# Mutating a nanobody against dUTP diphosphatase

The target, dUTP diphosphatase: MRIGFKALHPDAVMPKYANDQAAGADLVANIKLTLNNERFTEFTLDPGERKLIKTGVALEMPPGIWAEVRGRSGLAYNQGIAILGGTIDSDYRGDIGVIMLNTGDEPFVVKHGERIAQLVVETYVRGHFVEKAELRETARGEGGFGSTGMAA

The starting nanobody: DVQLVESGGGLVQPGGSLRLSCAASGRTDDGYVIGWFRQAPGKEREFIGAIQLSENIIYYALSEKGRFTISRDNSKNTLYLQMNSLRPEDTAVYYCAAKGLGGNFPGREEVYWGQGTLVTVSS

Computed backbone of the complex, before any changes:
């Protein structure tokens, strides 16, 4: 499948798959700024803080395709970094942002040029919701959230 | 054009705290970065920290991490510098500066400076 890519800044990094088996393409932080010849290439995300991190990536996806911004499991497990939101519709042409939340107890340094998330390209089924007064019964019924129990 | 006015400087004892303000006026938008610098007598101008307005991301010079905090008042277009545990070597004229960002905001690349506010840390 072909997906259009546009760099919104000269140093934006095109999403890449790490290998042929990877489900997600890397998203790279684009946070380099310059003020009076000072270059700012990193900042600290403190515990409990959340920020929108730009990637400088814009996409052109065909209809019927969407993309999901997902966390990297290493960042999630080792540093407690959660990714919030992340639905990228096929008609979105803006800068793809990564909403990072630090759920850990240590500051996390976000660095320009480092991988902070991944982009999973997916197909979707558009649902047609029909209101009903009654739903068909099932064995599960209203059961969920571990309704079969933890103790087999 | 952007105009910047610093305020809040003065004399403070070692170990004290002070909050500086930088009021920005003119045509600013989310495509600006605003930052704090300082210059002690006989020294080069030194970067303290900056905020990127569109993402509300704050950058600090490593040497100032922990004692200085940058914040802003969105309703007043004002940037603050909270300085704690002040030392005599923090004595300097403190400046704010602003610049438009490239990329999505072309044509706003001039650096605008305030006139500065003096901070003296002395017994």
């Amino acid at each position: 499948m072909r997906i259009g890519f546009k760099a919104l800044h000269p140093d934006a990094v095109m999403p890449k798959y790490a290998n042929d088996q990877a489900a997600g393409a890397d998203l790279v932080a684009n946070i380099k700024l310059t003020l009076n010849n000072e270059r700012f290439t990193e900042f600290t995300l403190d515990p409990g803080e959340r920020k929108l991190i730009k990637t400088g990536v814009a996409l052109e996806m065909p209809p019927g395709i969407w993309a999901e911004v997902r966390g990297r499991s290493g960042l999630a497990y080792n540093q407690g970094i959660a990714i919030l939101g992340g639905t990228i519709d096929s008609d979105y042409r803006g800068d793809i942002g990564v909403i990072m939340l630090n759920t850990g107890d240590e500051p996390f340094v976000v660095k320009h040029g480092e991988r902070i998330a991944q982009l999973v390209v997916e197909t979707y089924v558009r649902g047609h919701f029909v209101e009903k007064a009654e739903l068909r019964e099932t064995a599960r019924g209203e059961g969920g959230f571990g309704s079969t129990g933890m103790a087999a | 054009d952007v105009q910047l006015v610093e305020s809040g400087g003065g004399l403070v004892q070692p170990g004290g705290s002070l909050r500086l303000s930088c009021a920005a006026s003119g045509r600013t938008d989310d495509g600006y970065v605003i930052g704090w610098f300082r210059q002690a007598p006989g020294k080069e101008r030194e970067f303290i920290g900056a905020i990127q307005l569109s993402e509300n991301i704050i950058y600090y010079a490593l040497s100032e991490k922990g004692r200085f905090t940058i914040s802003r008042d969105n309703s007043k277009n004002t940037l603050y510098l909270q300085m704690n545990s002040l030392r005599p070597e923090d004595t300097a004229v403190y400046y704010c500066a602003a610049k438009g960002l490239g990329g999505n905001f072309p044509g706003r690349e001039e650096v605008y400076w305030g006139q500065g506010t003096l901070v003296t840390v002395s017994s």

The site consists of strands and loops, where target L33, L35, F40 and F43 offer hydrophobic surface and target K54 a positive charge. The binder meets it with CDR2, CDR3 and framework residues F37, F47 and W113. Numbering runs sequentially along each chain, not by an antibody scheme.

All structures and binding outcomes here are computed rather than measured. Each variant is compared with the baseline, the best design so far.

## 1. N56E

Is predicted binding gained or reduced with N56E? Reduced. In CDR2, binder N56 makes a backbone hydrogen bond to target K51. Glutamate could in principle keep that bond, so the contact does not explain why the variant has no reliable pose.

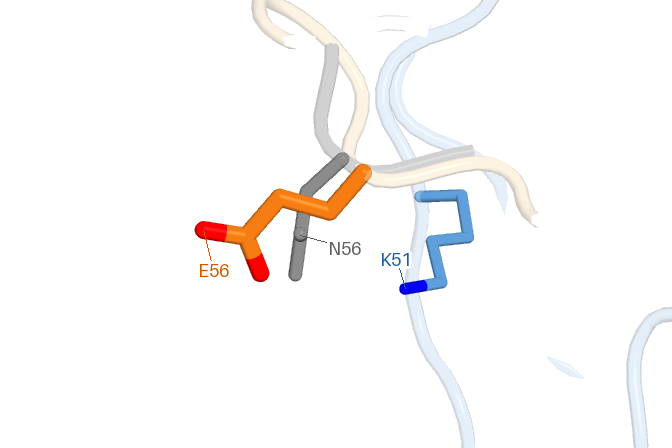
N56E near target K51, with the old side chain gray, the new one orange and the target blue. These views use one predicted model apiece and draw its polar contacts as dashes; a bond that most other predictions lack is treated as absent in the text.

## 2. I57G+K99Y+G103Q

Is I57G+K99Y+G103Q a stronger or weaker predicted binder than the baseline? Weaker. Binder I57 in CDR2 rests on target F43. In CDR3, K99 bonds to the backbone of target T34 and touches L35, while binder G103 grazes target L8 and H9. The variant cannot be placed confidently, and no single mutation can be blamed.

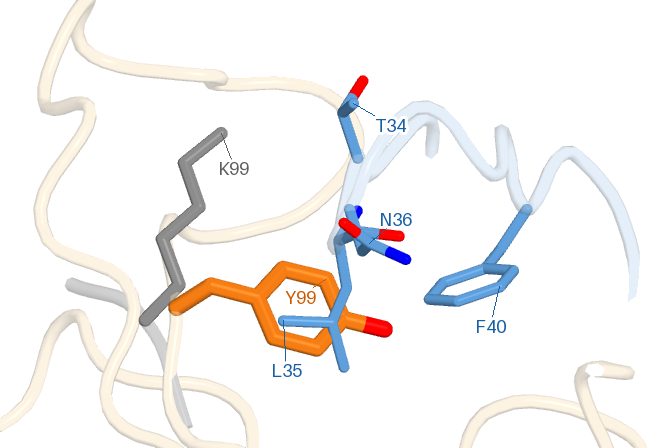
K99Y overlaid on the baseline pose, with target T34, L35, N36 and F40.

## 3. A50F+Q52M+L101H

Does A50F+Q52M+L101H improve modelled binding? No, it makes it worse. In CDR2, A50 brushes target L35 and Q52 lies against target L33; L101 in CDR3 has no stable contact. No dependable pose emerges. Phenylalanine may crowd the interface, but its effect is not isolated.

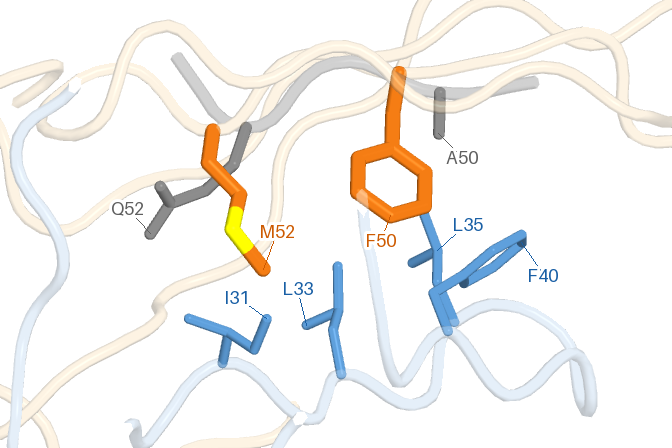
A50F and Q52M with target I31, L33, L35 and F40.

## 4. I34M

Would swapping the baseline for I34M improve our hit? Yes, a predicted improvement, and it becomes the baseline. Either side chain at this CDR1 position only grazes target L35. However, binder E109 in CDR3 gains a hydrogen bond to target T34 and packing against L35, suggesting that methionine acts indirectly.

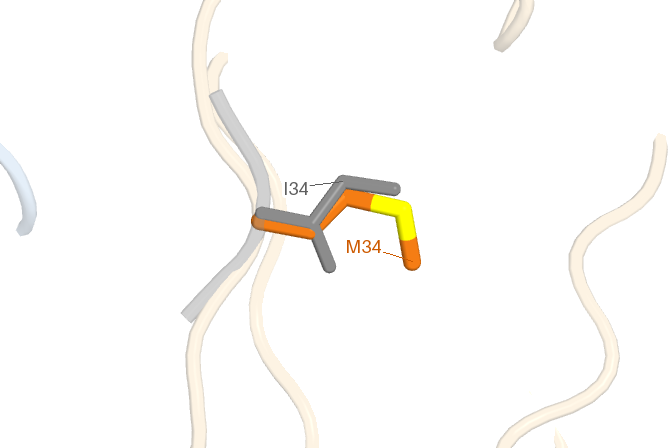
I34M, with no target residue close enough to draw.

## 5. Q52N+N56E+E109G

How is Q52N+N56E+E109G predicted to affect complex formation? It is disfavoured, with no reliable pose. The variant shortens binder Q52, which touches target L33, and repeats the unfavourable N56E. It also removes the binder's E109 side chain, which reaches target T34, L35 and the N36 backbone. Any of these could contribute.

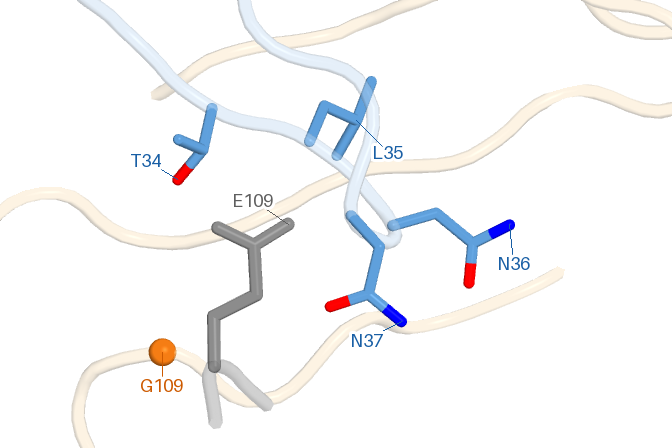
E109G overlaid on the baseline pose, with target T34, L35, N36 and N37.

## 6. E55Q+I58V+F105N

Is computed binding gained or reduced with E55Q+I58V+F105N? Neither; it is about unchanged, so the baseline stays. In CDR2, neutral Q55 still touches target K54 but loses the salt bridge. Binder S54 gains a hydrogen bond to that lysine while binder E109 loses one to target T34, so the changes may offset each other. Binder position 58 still grazes target F43, and position 105 in CDR3 remains without a stable contact.

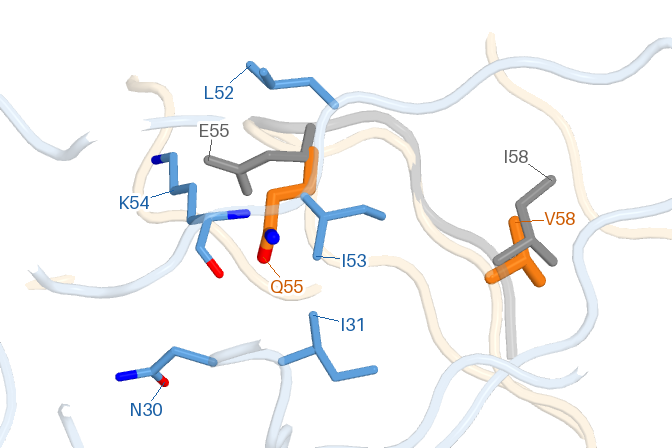
E55Q and I58V with target N30, I31, L52, I53 and K54.

## 7. E55T

Is E55T expected to bind more strongly or weakly than the baseline? More strongly, and it is carried forward with I34M. Threonine keeps the packing against target K54 without the salt bridge, and binder S54 again bonds to that lysine. Binder E109 loses its contacts with target T34, L35 and N36. A compact side chain may fit better at 55, though the contacts alone do not explain the gain.

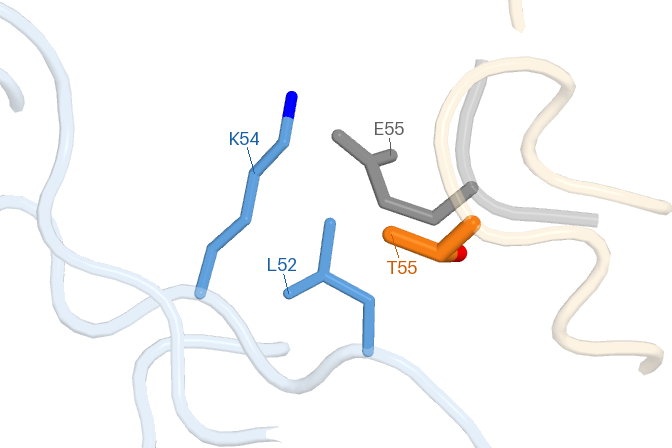
E55T with target L52 and K54.

## 8. K99Y

Does K99Y improve predicted binding? No, it makes it far worse. Binder K99 hydrogen-bonds to both the backbone and side chain of target T34, whereas tyrosine only leans on target L35. Binder F47 trades target E38 for L35, binder F37 loses target L35, and binder A50 loses target F40. The bulky ring probably disturbs the surrounding fit.

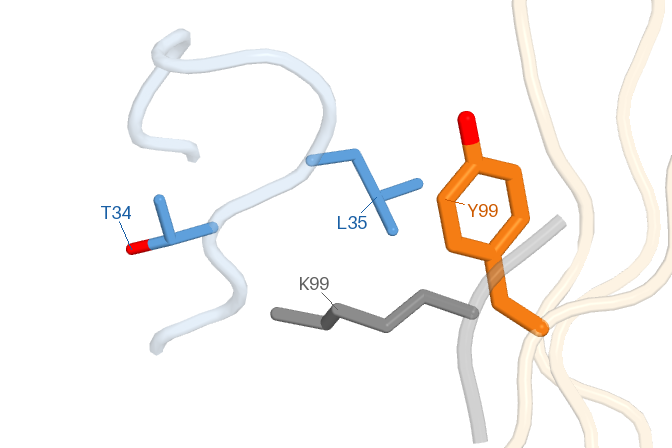
K99Y with target T34 and L35.

## 9. I58L

Would adopting I58L improve our hit? No, it is predicted to be a lateral change and is not kept. These similar hydrophobic residues both just skim target F43, so this CDR2 swap appears to matter little.

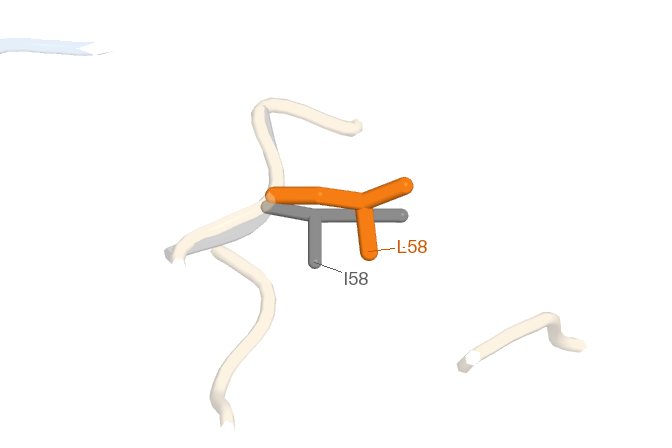
I58L, with no target residue near enough to show.

## 10. Q52K+A98S

What is the predicted effect of Q52K+A98S on complex formation? It is strongly disfavoured, and no convincing pose is found. Binder Q52 sits against target L33, while A98 in CDR3 only brushes target L35. A charge beside hydrophobic leucine could be costly, but A98S may also contribute.

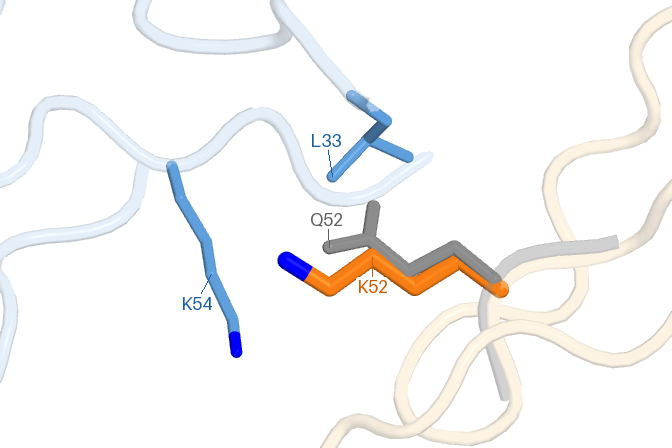
Q52K overlaid on the baseline pose, with target L33 and K54.

## 11. I58V+K99Q

Is modelled binding gained or reduced with I58V+K99Q? Gained, and both mutations join the baseline. Binder Q99 exchanges lysine's hydrogen bonds to target T34 for one to the target N36 backbone. Binder V58 still skims target F43, and binder V33 loses its packing on target L33. A neutral amide may suit this backbone better than a charge, although K99Q is not tested alone.

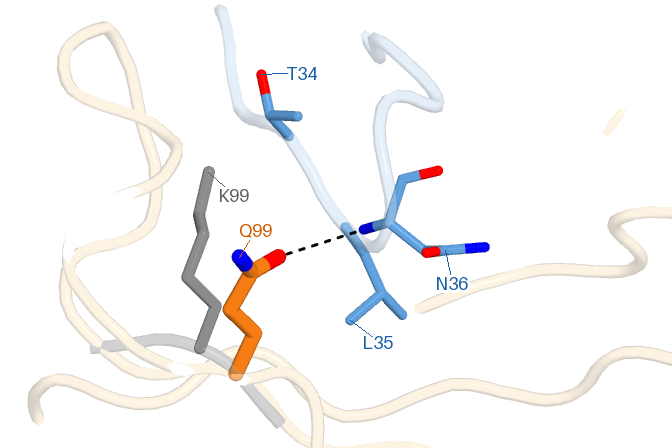
K99Q with target T34, L35 and N36.

## 12. S54G+T55K

Is S54G+T55K a stronger or weaker predicted binder than the baseline? Much weaker, with no trustworthy pose. Binder S54 hydrogen-bonds to target K54, and binder T55 rests against target L52 and K54. Glycine removes the bonding hydroxyl, and the new lysine may repel the target's; either could contribute.

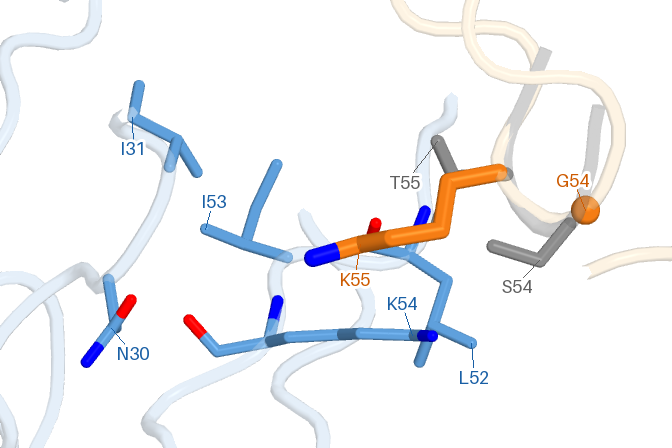
S54G and T55K overlaid on the baseline pose, with target N30, I31, L52, I53 and K54.

## 13. G35E

Does G35E improve computed binding? No, it makes it far worse. Binder G35 in CDR1 lies just within reach of target L35, and the variant cannot be placed reliably. Glycine probably leaves room for that leucine, whereas glutamate adds bulk and charge.

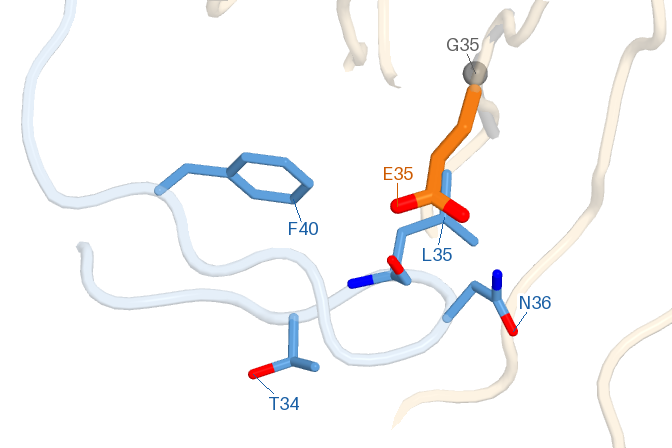
G35E overlaid on the baseline pose, with target T34, L35, N36 and F40.

## 14. I57V

Would swapping the baseline for I57V improve our hit? No, it is a predicted setback. The smaller valine keeps isoleucine's contacts with target F43 and K51, but binder Y59 loses its hydrogen bond to the target I31 backbone. Valine may fill this space less well and let CDR2 settle differently.

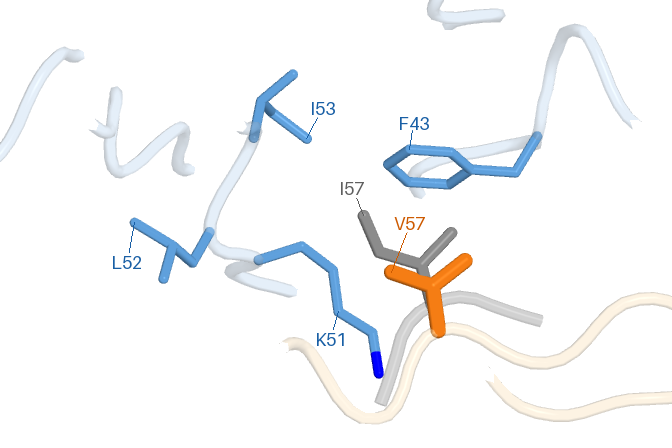
I57V with target F43, K51, L52 and I53.

## 15. S54E+L101I+G103P

How is S54E+L101I+G103P predicted to affect complex formation? It is favoured, and all three mutations are kept. Binder E54 replaces serine's hydrogen bond with packing and a salt bridge to target K54. Binder I101 reaches target L33, where leucine had no stable contact, and binder V33 returns there too. Position 103 stays out of steady contact, though proline may stiffen CDR3. The credit cannot be divided.

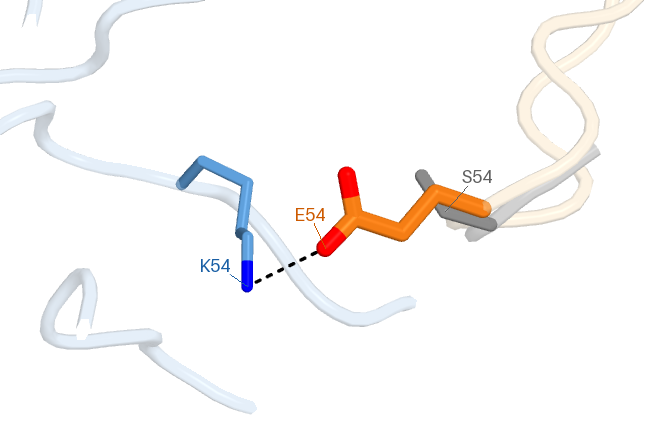
S54E with target K54.

## 16. F105G

Is predicted binding gained or reduced with F105G? Neither; it is about the same, and F105 stays. In this baseline its ring lies against target K32 and R39. Glycine gives up those contacts, which suggests they add little.

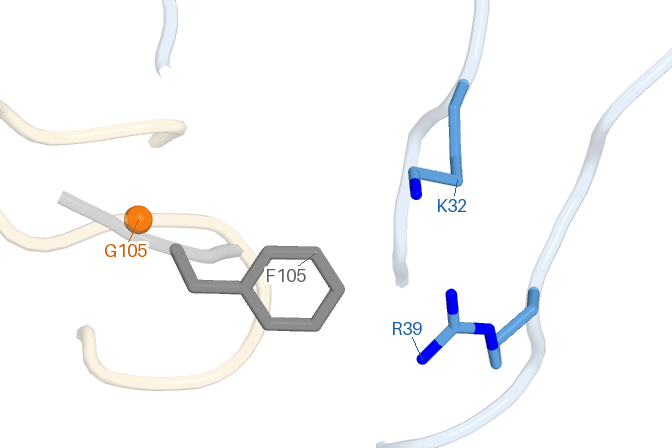
F105G with target K32 and R39.

## 17. G35V+G107L

Is G35V+G107L expected to bind more strongly or weakly than the baseline? Much more weakly. Binder V35 loses glycine's light touch on target L35. In CDR3, G107 only grazes target T34 and N37, but leucine presses on target L35. The pose shifts: binder F47 gains target L35, binder F37 loses target L35 and E38, and binder V33 loses target L33. Added bulk at either position may displace the binder.

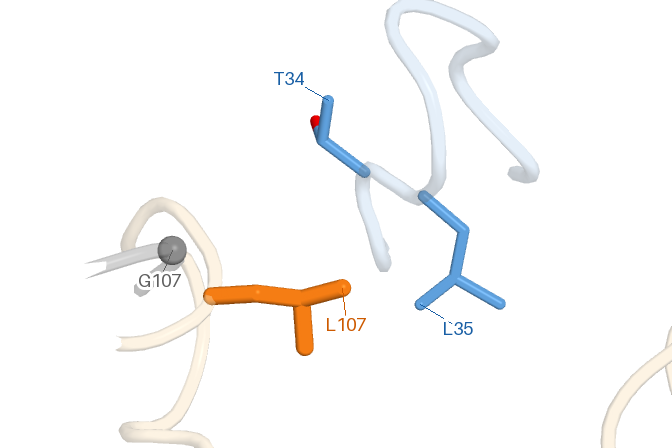
G107L with target T34 and L35, the old binder overlaid on the new pose.

## What the predictions favour

The best design carries I34M+S54E+T55 in place of E55, together with I58V+K99Q+L101I+G103P. It is predicted to bind far better than the start, with moderate confidence in its modelled interface.

Its sequence: DVQLVESGGGLVQPGGSLRLSCAASGRTDDGYVMGWFRQAPGKEREFIGAIQLETNIVYYALSEKGRFTISRDNSKNTLYLQMNSLRPEDTAVYYCAAQGIGPNFPGREEVYWGQGTLVTVSS

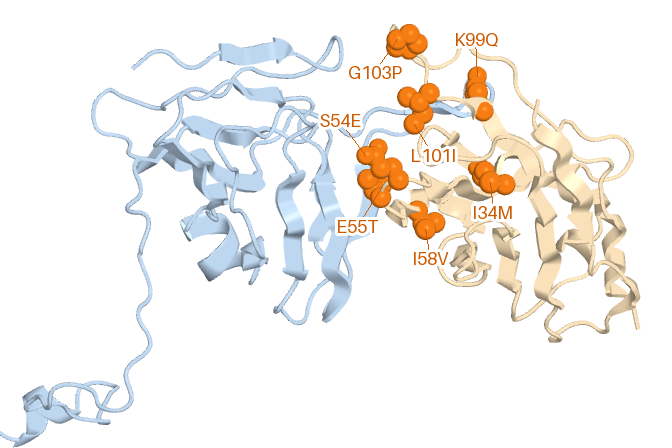
The final complex, with the target pale blue, the binder pale orange and side chains that differ from the start as orange spheres.

The predictions favour hydrophobic and aromatic cover for target L33, L35, F40 and F43, supplied by binder V33, F37, F47, A50, I57, Y59 and I101. Isoleucine does better than valine at binder position 57, and methionine helps at 34, apparently indirectly.

Around that core, they favour matched polar groups. Target K54 is met by an acidic residue at binder position 54 and a small neutral one at 55. Target N36 takes a backbone hydrogen bond from binder Q99 and packing from binder V111 and W113. Binder positions 58 and 105 appear tolerant of the mutations tried.

On the binder, the predictions argue against tyrosine at 99, glutamate at 56 and larger residues in place of G35. Replacing Q52, putting lysine at 55 or adding bulk at 107 also looks risky, though that evidence comes only from combined mutations.